A valine sits on a loop of this SET domain-containing protein from Streptomyces, a small greasy knob on a surface rich in arginine. Nearby, a short helix mixes alanines with charged side chains. What follows is a ranked series of variants of an 89-residue minibinder against that site. Every structure and outcome here is computed, and none has been measured.

The target sequence: MDRDRTAVPPPAALSTTTAVRRPGAELRESAGKGAGVFAVRSFRTGETVLTGVIEAELGRNDSHASQVGWDRFVRHGGLVPKVNHSCDPACGIGLNPAGAHDLVARRPIRSGQEITFDYAMRNFSIEHFPARCQCGTVLCRGRITGWKDLPADRRAAYRGSIAPYLLDTPAVPDAPALPNTPALPDAPTDR

The starting binder: MTREEEIREAGKIILDGLRKRLLKKGFSEDEAIFFALVELIRQYGLDDVVEVYKDDMGDDFEEMLKALFEQAENGDNEVFFDYFRRKRR

Computed backbone of the complex, before any changes:
């Protein structure tokens, strides 16, 4: 019986059919809407859409920073910093083994759809001129604000999609309230 | 806390809070409840949420939700907005 003499399968061929990775998203310019990051394949709920890579530690929060801790700010590489805000976001924040933030699908995403997350999922406060939100969704809050201003119903709806540091005890102690401005030399007669 | 208790606790927060904010934006009671329910389902899954709230749903509404979420599995999130765009006319 010559069926014992099976042809030696080409092991490399089997390995190569499972190893090809392709980019899942790309930066695009939309007519009249500015730049955004868009899916170029479909993604299932829970799938990592963009992998975060930390390129630099930063000393403070700014428009190029991602807040990854109460006092920790980084610059992510690649497409992550190019992703626009939505109040009805396609993605949430996931922590990866390198301590960076991935964008993880919160619902199925079709090729051609914009990759978005809610900036409040990562940033405790967005203090520099919170932009008027133009996401156009039913759930729009009007302004792009941080976690501290996020309504409880949105916080609850984002469970599992929130940067982990926001779920810990805040590192901001009983410092004076910002509404009185930071009067460095002499605070107003605050008794 | 059981899964059912967790869903009801989250639903109390999501359904009430998002409903109130959408009502202030001019959405109807039915629209506000629907979008809030969609958010709860995205968080906890269709089958579990339907089981928890089945006594508060009619059979037609439950079947409609299942159909919409099946369509959404293909990445067509617009089905939720399209369902109510016609009713807002």

In the starting model, binder helix 1 lies along the target helix running from Ala152 to Ala157 and reaches the loop carrying that valine, Val138. Binder helix 2 meets the same loop and several charged target residues. Each mutant is made from the best design so far, the incumbent, and compared with it.

Problem: What does p.Ile13Val do in binder helix 1?

Solution: It comes out level in the prediction, so the starting design stays. Isoleucine rests against target Ala152 and Ala156. Valine, one carbon smaller, keeps that packing and also meets Asp153, suggesting that either branched side chain can cover this patch.

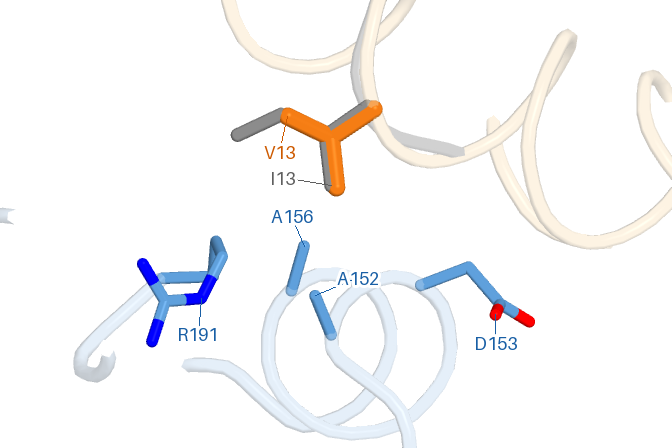
The p.Ile13Val site with target Ala152, Asp153 and Ala156, showing the old side chain in gray, the new one in orange and target residues in blue. The close-ups each come from a single predicted structure, whose polar contacts are dashed; the text counts only contacts that most of the models share.

Problem: How does p.Gln43Leu fare in binder helix 2?

Solution: This mutant comes out ahead in the prediction and becomes the incumbent. Glutamine lies against target Arg159 and hydrogen-bonds to its backbone. Leucine gives up the bond but packs against both Arg159 and Ala157, while binder Arg21 stops packing against target Arg154. An alanine methyl and the carbon stem of an arginine offer a nonpolar surface, which plausibly suits leucine better than a polar amide.

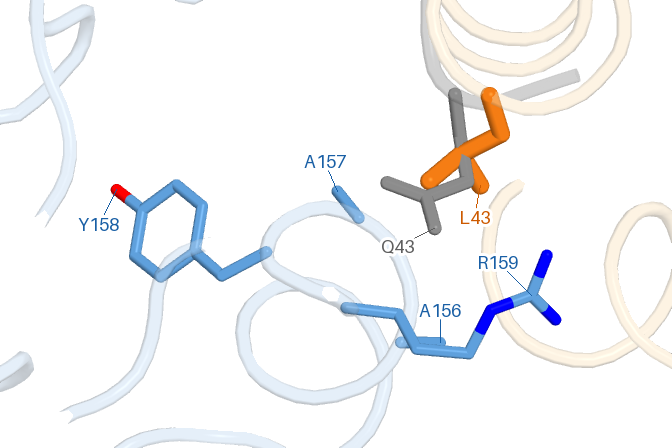
The p.Gln43Leu substitution beside target Ala156, Ala157, Tyr158 and Arg159.

Problem: With Leu43 in place, what follows from p.Glu6Tyr near the start of binder helix 1?

Solution: The prediction puts it far behind, and Glu6 stays. Glutamate forms a salt bridge with target Arg159, whereas the tyrosine mutant cannot be placed reliably on the target. Losing the negative partner for that arginine is a likely cause, though the ring's bulk may contribute.

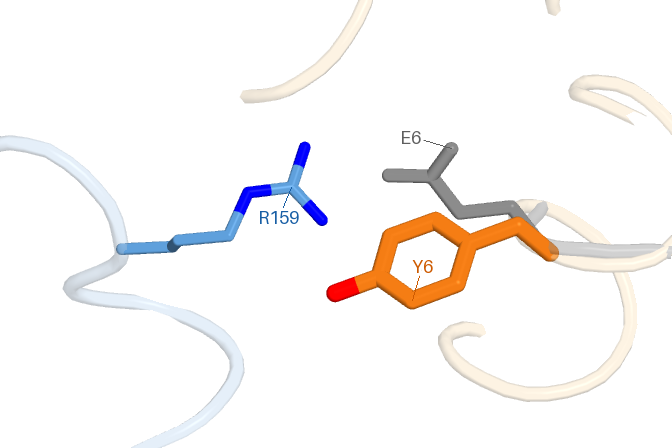
The p.Glu6Tyr mutant laid onto the earlier design's pose, with target Arg159.

Problem: Farther along binder helix 1, what is the effect of p.Arg21His?

Solution: It comes out far behind in the prediction and is dropped. Binder Arg21 makes a salt bridge with target Asp153, despite lying near the positive charge of target Arg154. With histidine, no dependable arrangement of the complex emerges. Shorter and mostly uncharged at neutral pH, histidine probably cannot replace that pairing.

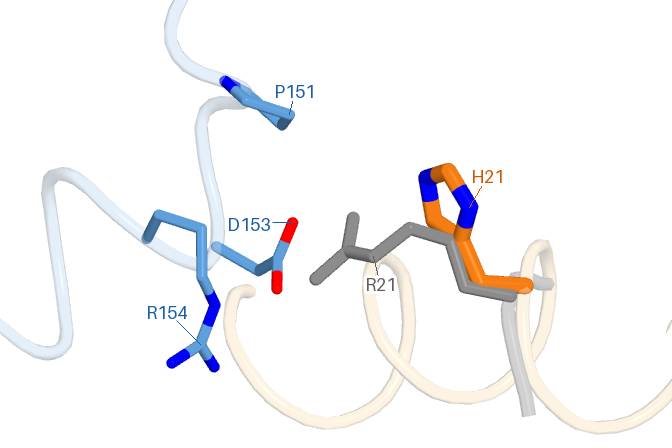
The p.Arg21His mutant overlaid on the earlier pose, near target Pro151, Asp153 and Arg154.

Problem: Where does p.Ile14Ser, also in binder helix 1, rank?

Solution: Far behind the incumbent in the prediction, so Ile14 remains. Isoleucine covers target Ala156 and Ala157, while serine only grazes Asp153. The binder shifts, bringing its Ile13, Leu18 and Arg21 against target Asp153, Leu139 and Pro151, respectively. Those gains apparently cannot repay the loss of a hydrophobic cover over the alanines.

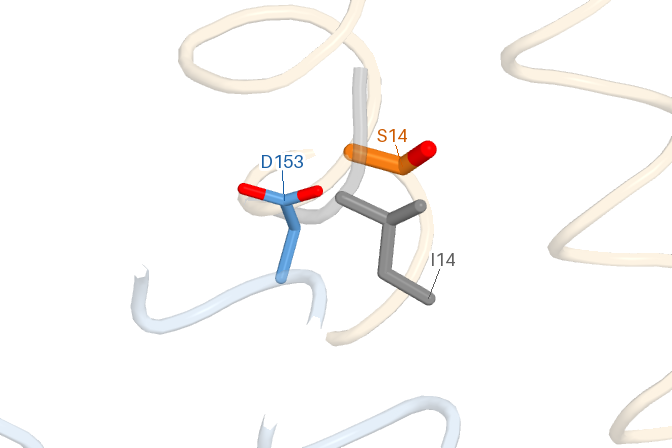
The p.Ile14Ser site and target Asp153, with the old binder laid onto the new pose.

Problem: What happens with p.Phe27Lys, in the loop after binder helix 1?

Solution: Mutant and incumbent come out about even in the prediction, and Phe27 is kept. Lysine lies against target Val138 as the ring does, and binder Leu22 now packs there too. The carbon chain of lysine may supply enough nonpolar surface to stand in for phenylalanine.

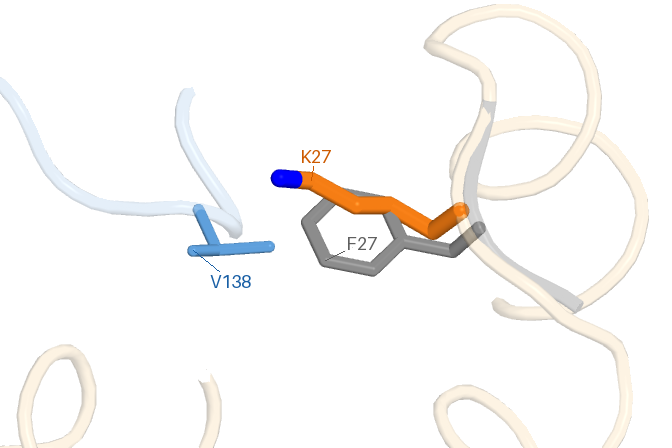
The p.Phe27Lys substitution next to target Val138.

Problem: How does p.Lys25Arg, at the end of binder helix 1, compare?

Solution: The prediction has it level, leaving Lys25 in place. Lysine hydrogen-bonds to the target backbone at Val138 and Cys140, and arginine keeps only the link to Val138. Both can donate hydrogen bonds to backbone carbonyls, which may be all this spot asks.

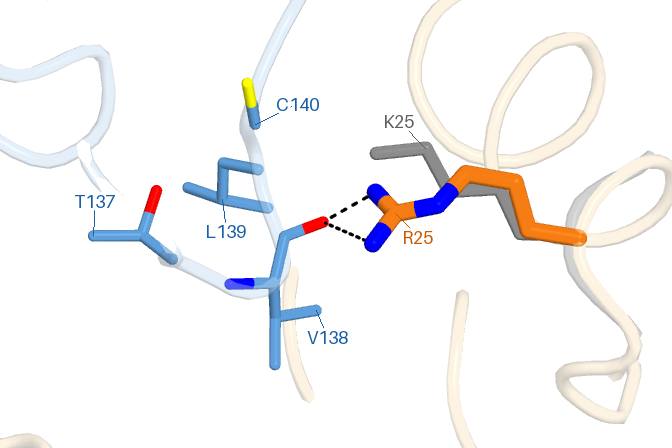
The p.Lys25Arg substitution alongside target Thr137, Val138, Leu139 and Cys140.

Problem: Back at binder position 14, what does p.Ile14Tyr do?

Solution: Tyrosine comes out far behind in the prediction and is not carried forward. It trades isoleucine's packing over target Ala156 and Ala157 for contact with Asp153 and hydrogen bonds to the backbone of Asp153 and Ala157. The binder shifts and gains the same contacts elsewhere as it does with serine. Since a small polar residue and a large aromatic one both fare poorly, the alanines seem to favor a compact hydrophobic partner.

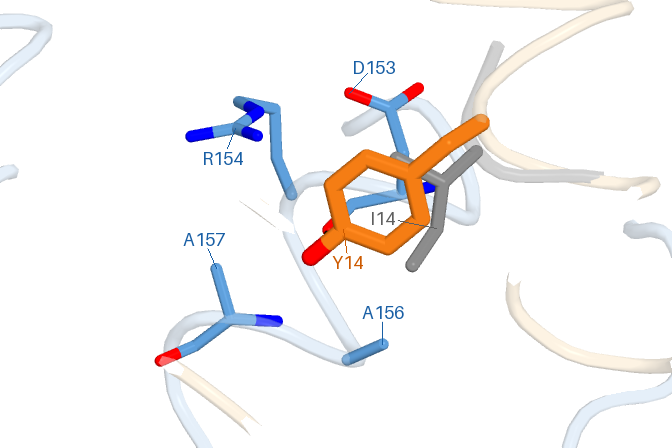
The p.Ile14Tyr site with target Asp153, Arg154, Ala156 and Ala157, the old binder laid onto the new pose.

Problem: What comes of p.Phe27Leu in the binder's loop?

Solution: It draws level in the prediction, and the incumbent stands. Leucine only brushes target Val138, where phenylalanine packs against it, but binder Leu22 gains contact with that valine and may compensate. Together with the lysine mutant, this suggests that position 27 does not need a ring.

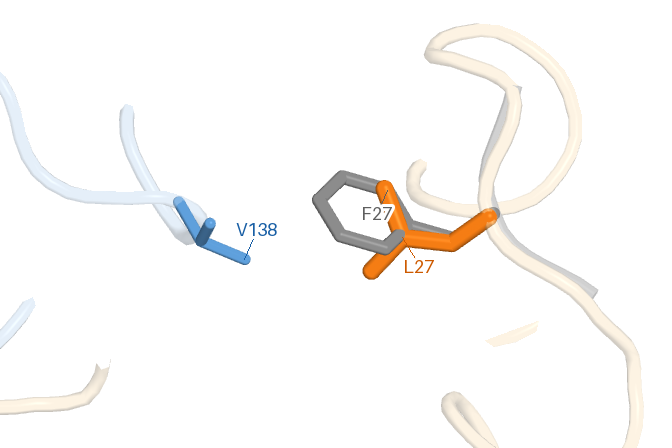
The p.Phe27Leu substitution with target Val138.

Problem: How does the design respond to p.Leu22Phe in binder helix 1?

Solution: It comes out neither ahead nor behind in the prediction, so Leu22 stays. Leucine makes glancing contact with target Val138 and Leu139, and phenylalanine only with Leu139. The binder shifts: its Lys25 loses the hydrogen bonds to the target backbone, and its Phe35 leaves Val138. In exchange, the backbone of binder Gly75 bonds to target Arg107 and binder Asn77 meets target Asp88, although binder Glu78 also nears that negative charge. Gains and losses may roughly cancel.

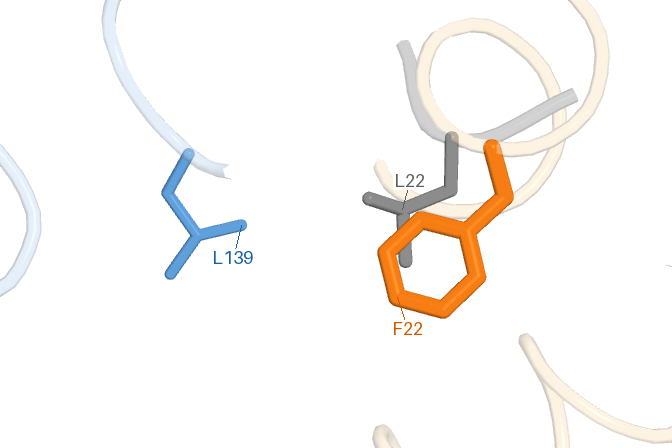
The p.Leu22Phe site and target Leu139, with the old binder superposed on the new pose.

Problem: What does p.Asn74Thr do in binder helix 4?

Solution: The prediction places it ahead, and Thr74 joins Leu43 in the incumbent. Asparagine scarcely reaches target Arg110, whereas the backbone of Thr74 hydrogen-bonds to target Arg107 and Gln113. Binder Asn77 gains a bond to the backbone of target Val138, and binder Glu39 gains a salt bridge with target Arg106 while approaching the like charge of Asp88. Because threonine bonds through its backbone, it may help by settling this stretch of chain against the target.

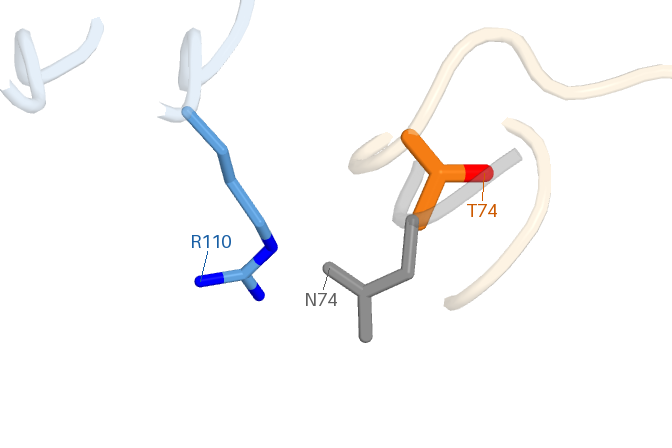
The p.Asn74Thr substitution near target Arg110.

Problem: Earlier in binder helix 4, how does p.Phe61Gly fare?

Solution: This mutant falls far behind in the prediction, and Phe61 is retained. Neither residue keeps up any contact with the target, so the interface does not explain the result. Glycine removes a large hydrophobic side chain and favors helices poorly, so damage to the binder's own fold is a reasonable guess.

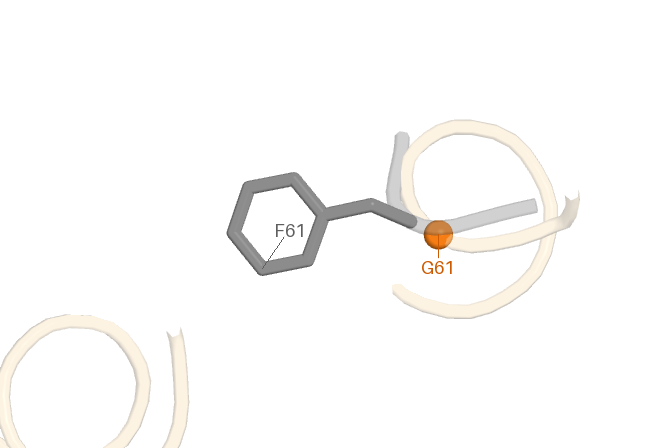
The p.Phe61Gly site, with no target residue close enough to draw.

Problem: What is the effect of p.Glu39Asp in binder helix 2?

Solution: Aspartate comes out ahead in the prediction and is carried forward with Leu43 and Thr74. Glutamate forms salt bridges with target Arg106 and Arg154 and touches Ala157, but it also sits near the negative charge of target Asp88. Aspartate, one carbon shorter, keeps the Arg154 bridge and the Ala157 contact while leaving both Arg106 and Asp88. Relief from repulsion appears to be worth more than the lost bridge.

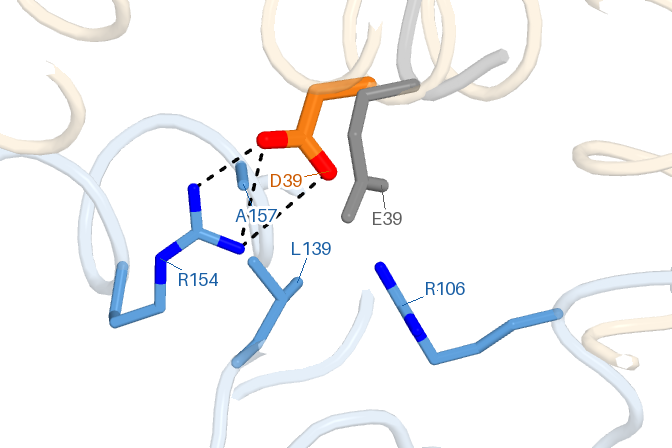
The p.Glu39Asp substitution among target Arg106, Leu139, Arg154 and Ala157.

Problem: One turn earlier in binder helix 2, what follows from p.Phe35Asp?

Solution: In the prediction it lands far behind, so Phe35 stays. The ring covers target Val138 and Leu139, and with aspartate the model finds no convincing placement for the binder. A short, charged side chain is costly to shield from water and probably makes a poor partner for this hydrophobic patch.

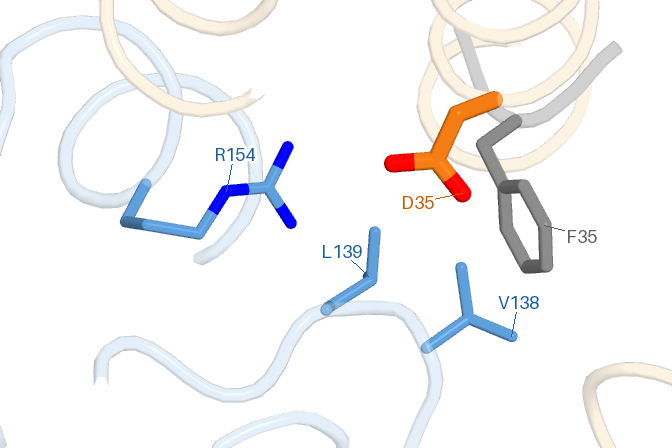
The p.Phe35Asp mutant laid onto the earlier pose, with target Val138, Leu139 and Arg154.

Problem: Where does p.Tyr44His, in binder helix 2, rank?

Solution: Level with the incumbent in the prediction, which leaves Tyr44 in place. Tyrosine leans on target Arg159, while the smaller histidine ring hardly reaches it. That packing seems to contribute little.

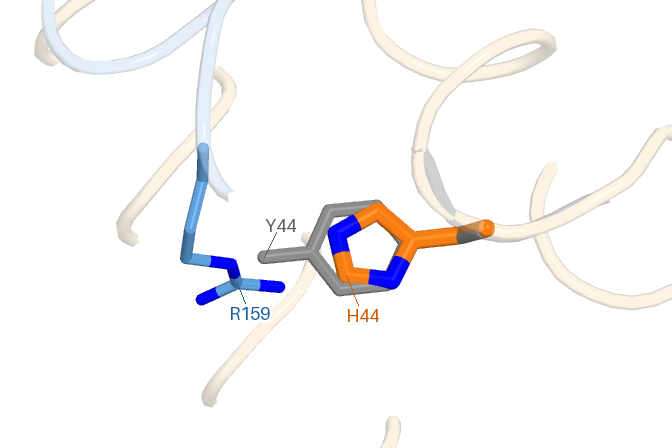
The p.Tyr44His substitution beside target Arg159.

Problem: What happens with p.Asp16Glu in binder helix 1?

Solution: The prediction is essentially a tie, and Asp16 is kept. Neither side chain has a lasting contact with the target. A little extra length with the same charge presumably changes nothing the target can sense.

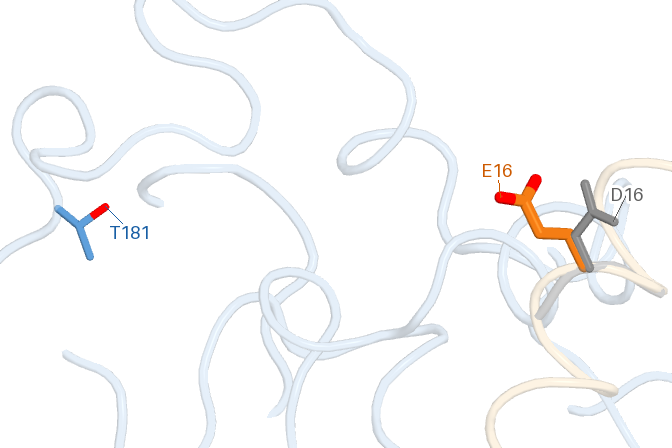
The p.Asp16Glu substitution with target Thr181.

Problem: How does p.Arg21Tyr, in the same binder helix, compare?

Solution: It comes out far behind in the prediction, and Arg21 remains. Arginine rests against target Pro151 and pairs with Asp153, still close to Arg154. The tyrosine mutant yields no trustworthy model of the complex. As with histidine, a ring apparently cannot replace a long, positive side chain that reaches the aspartate.

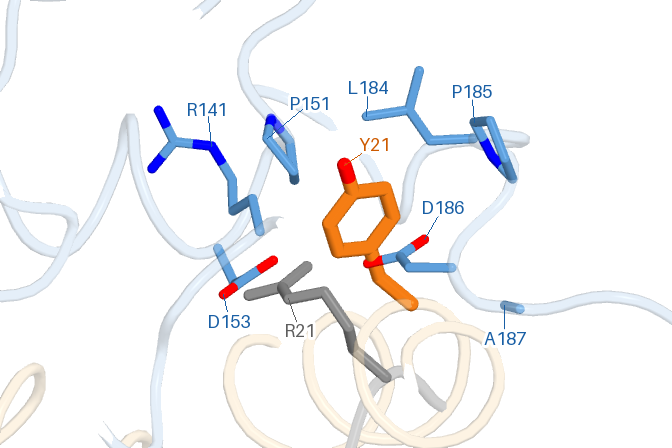
The p.Arg21Tyr mutant overlaid on the earlier pose, with target residues including Arg141, Pro151 and Asp153.

The best design of the series carries p.Glu39Asp/p.Gln43Leu/p.Asn74Thr. It comes out far ahead of the start in the prediction, and its interface is modelled with confidence.

Its sequence: MTREEEIREAGKIILDGLRKRLLKKGFSEDEAIFFALVDLIRLYGLDDVVEVYKDDMGDDFEEMLKALFEQAETGDNEVFFDYFRRKRR

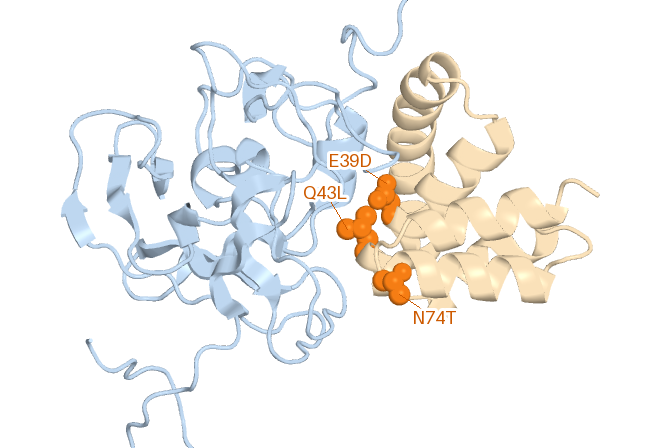
The whole final complex, with the target in pale blue, the binder in pale orange and the side chains of p.Glu39Asp/p.Gln43Leu/p.Asn74Thr as orange spheres.

The predictions favor a binder that covers the target's nonpolar patches with hydrophobic side chains of a fitting size. Binder Phe35 lies over target Val138 and Leu139, with binder Phe80 and Phe81 also against the valine. On the target helix, binder Ile14 covers Ala156 and Ala157, and binder Leu43 joins it at Ala157.

Around these patches, the predictions favor well-placed charges: a long positive side chain at binder position 21 for target Asp153, and a short acid at position 39 that reaches target Arg154 while staying clear of Asp88. Glutamate is strongly preferred to tyrosine at binder position 6, although its bridge to target Arg159 is not among the contacts of the best design. Threonine is favored at binder position 74, where the backbone meets target Arg107 and Gln113. Binder positions 13, 16, 22, 25, 27 and 44 tolerate the substitutions tried, without a clear gain.

For predicted binding, the changes to avoid in the binder are an acid at position 35, a small polar or bulky aromatic residue at 14, a ring in place of the charge at 6 or 21, and glycine in place of Phe61, even though that residue makes no steady contact with the target.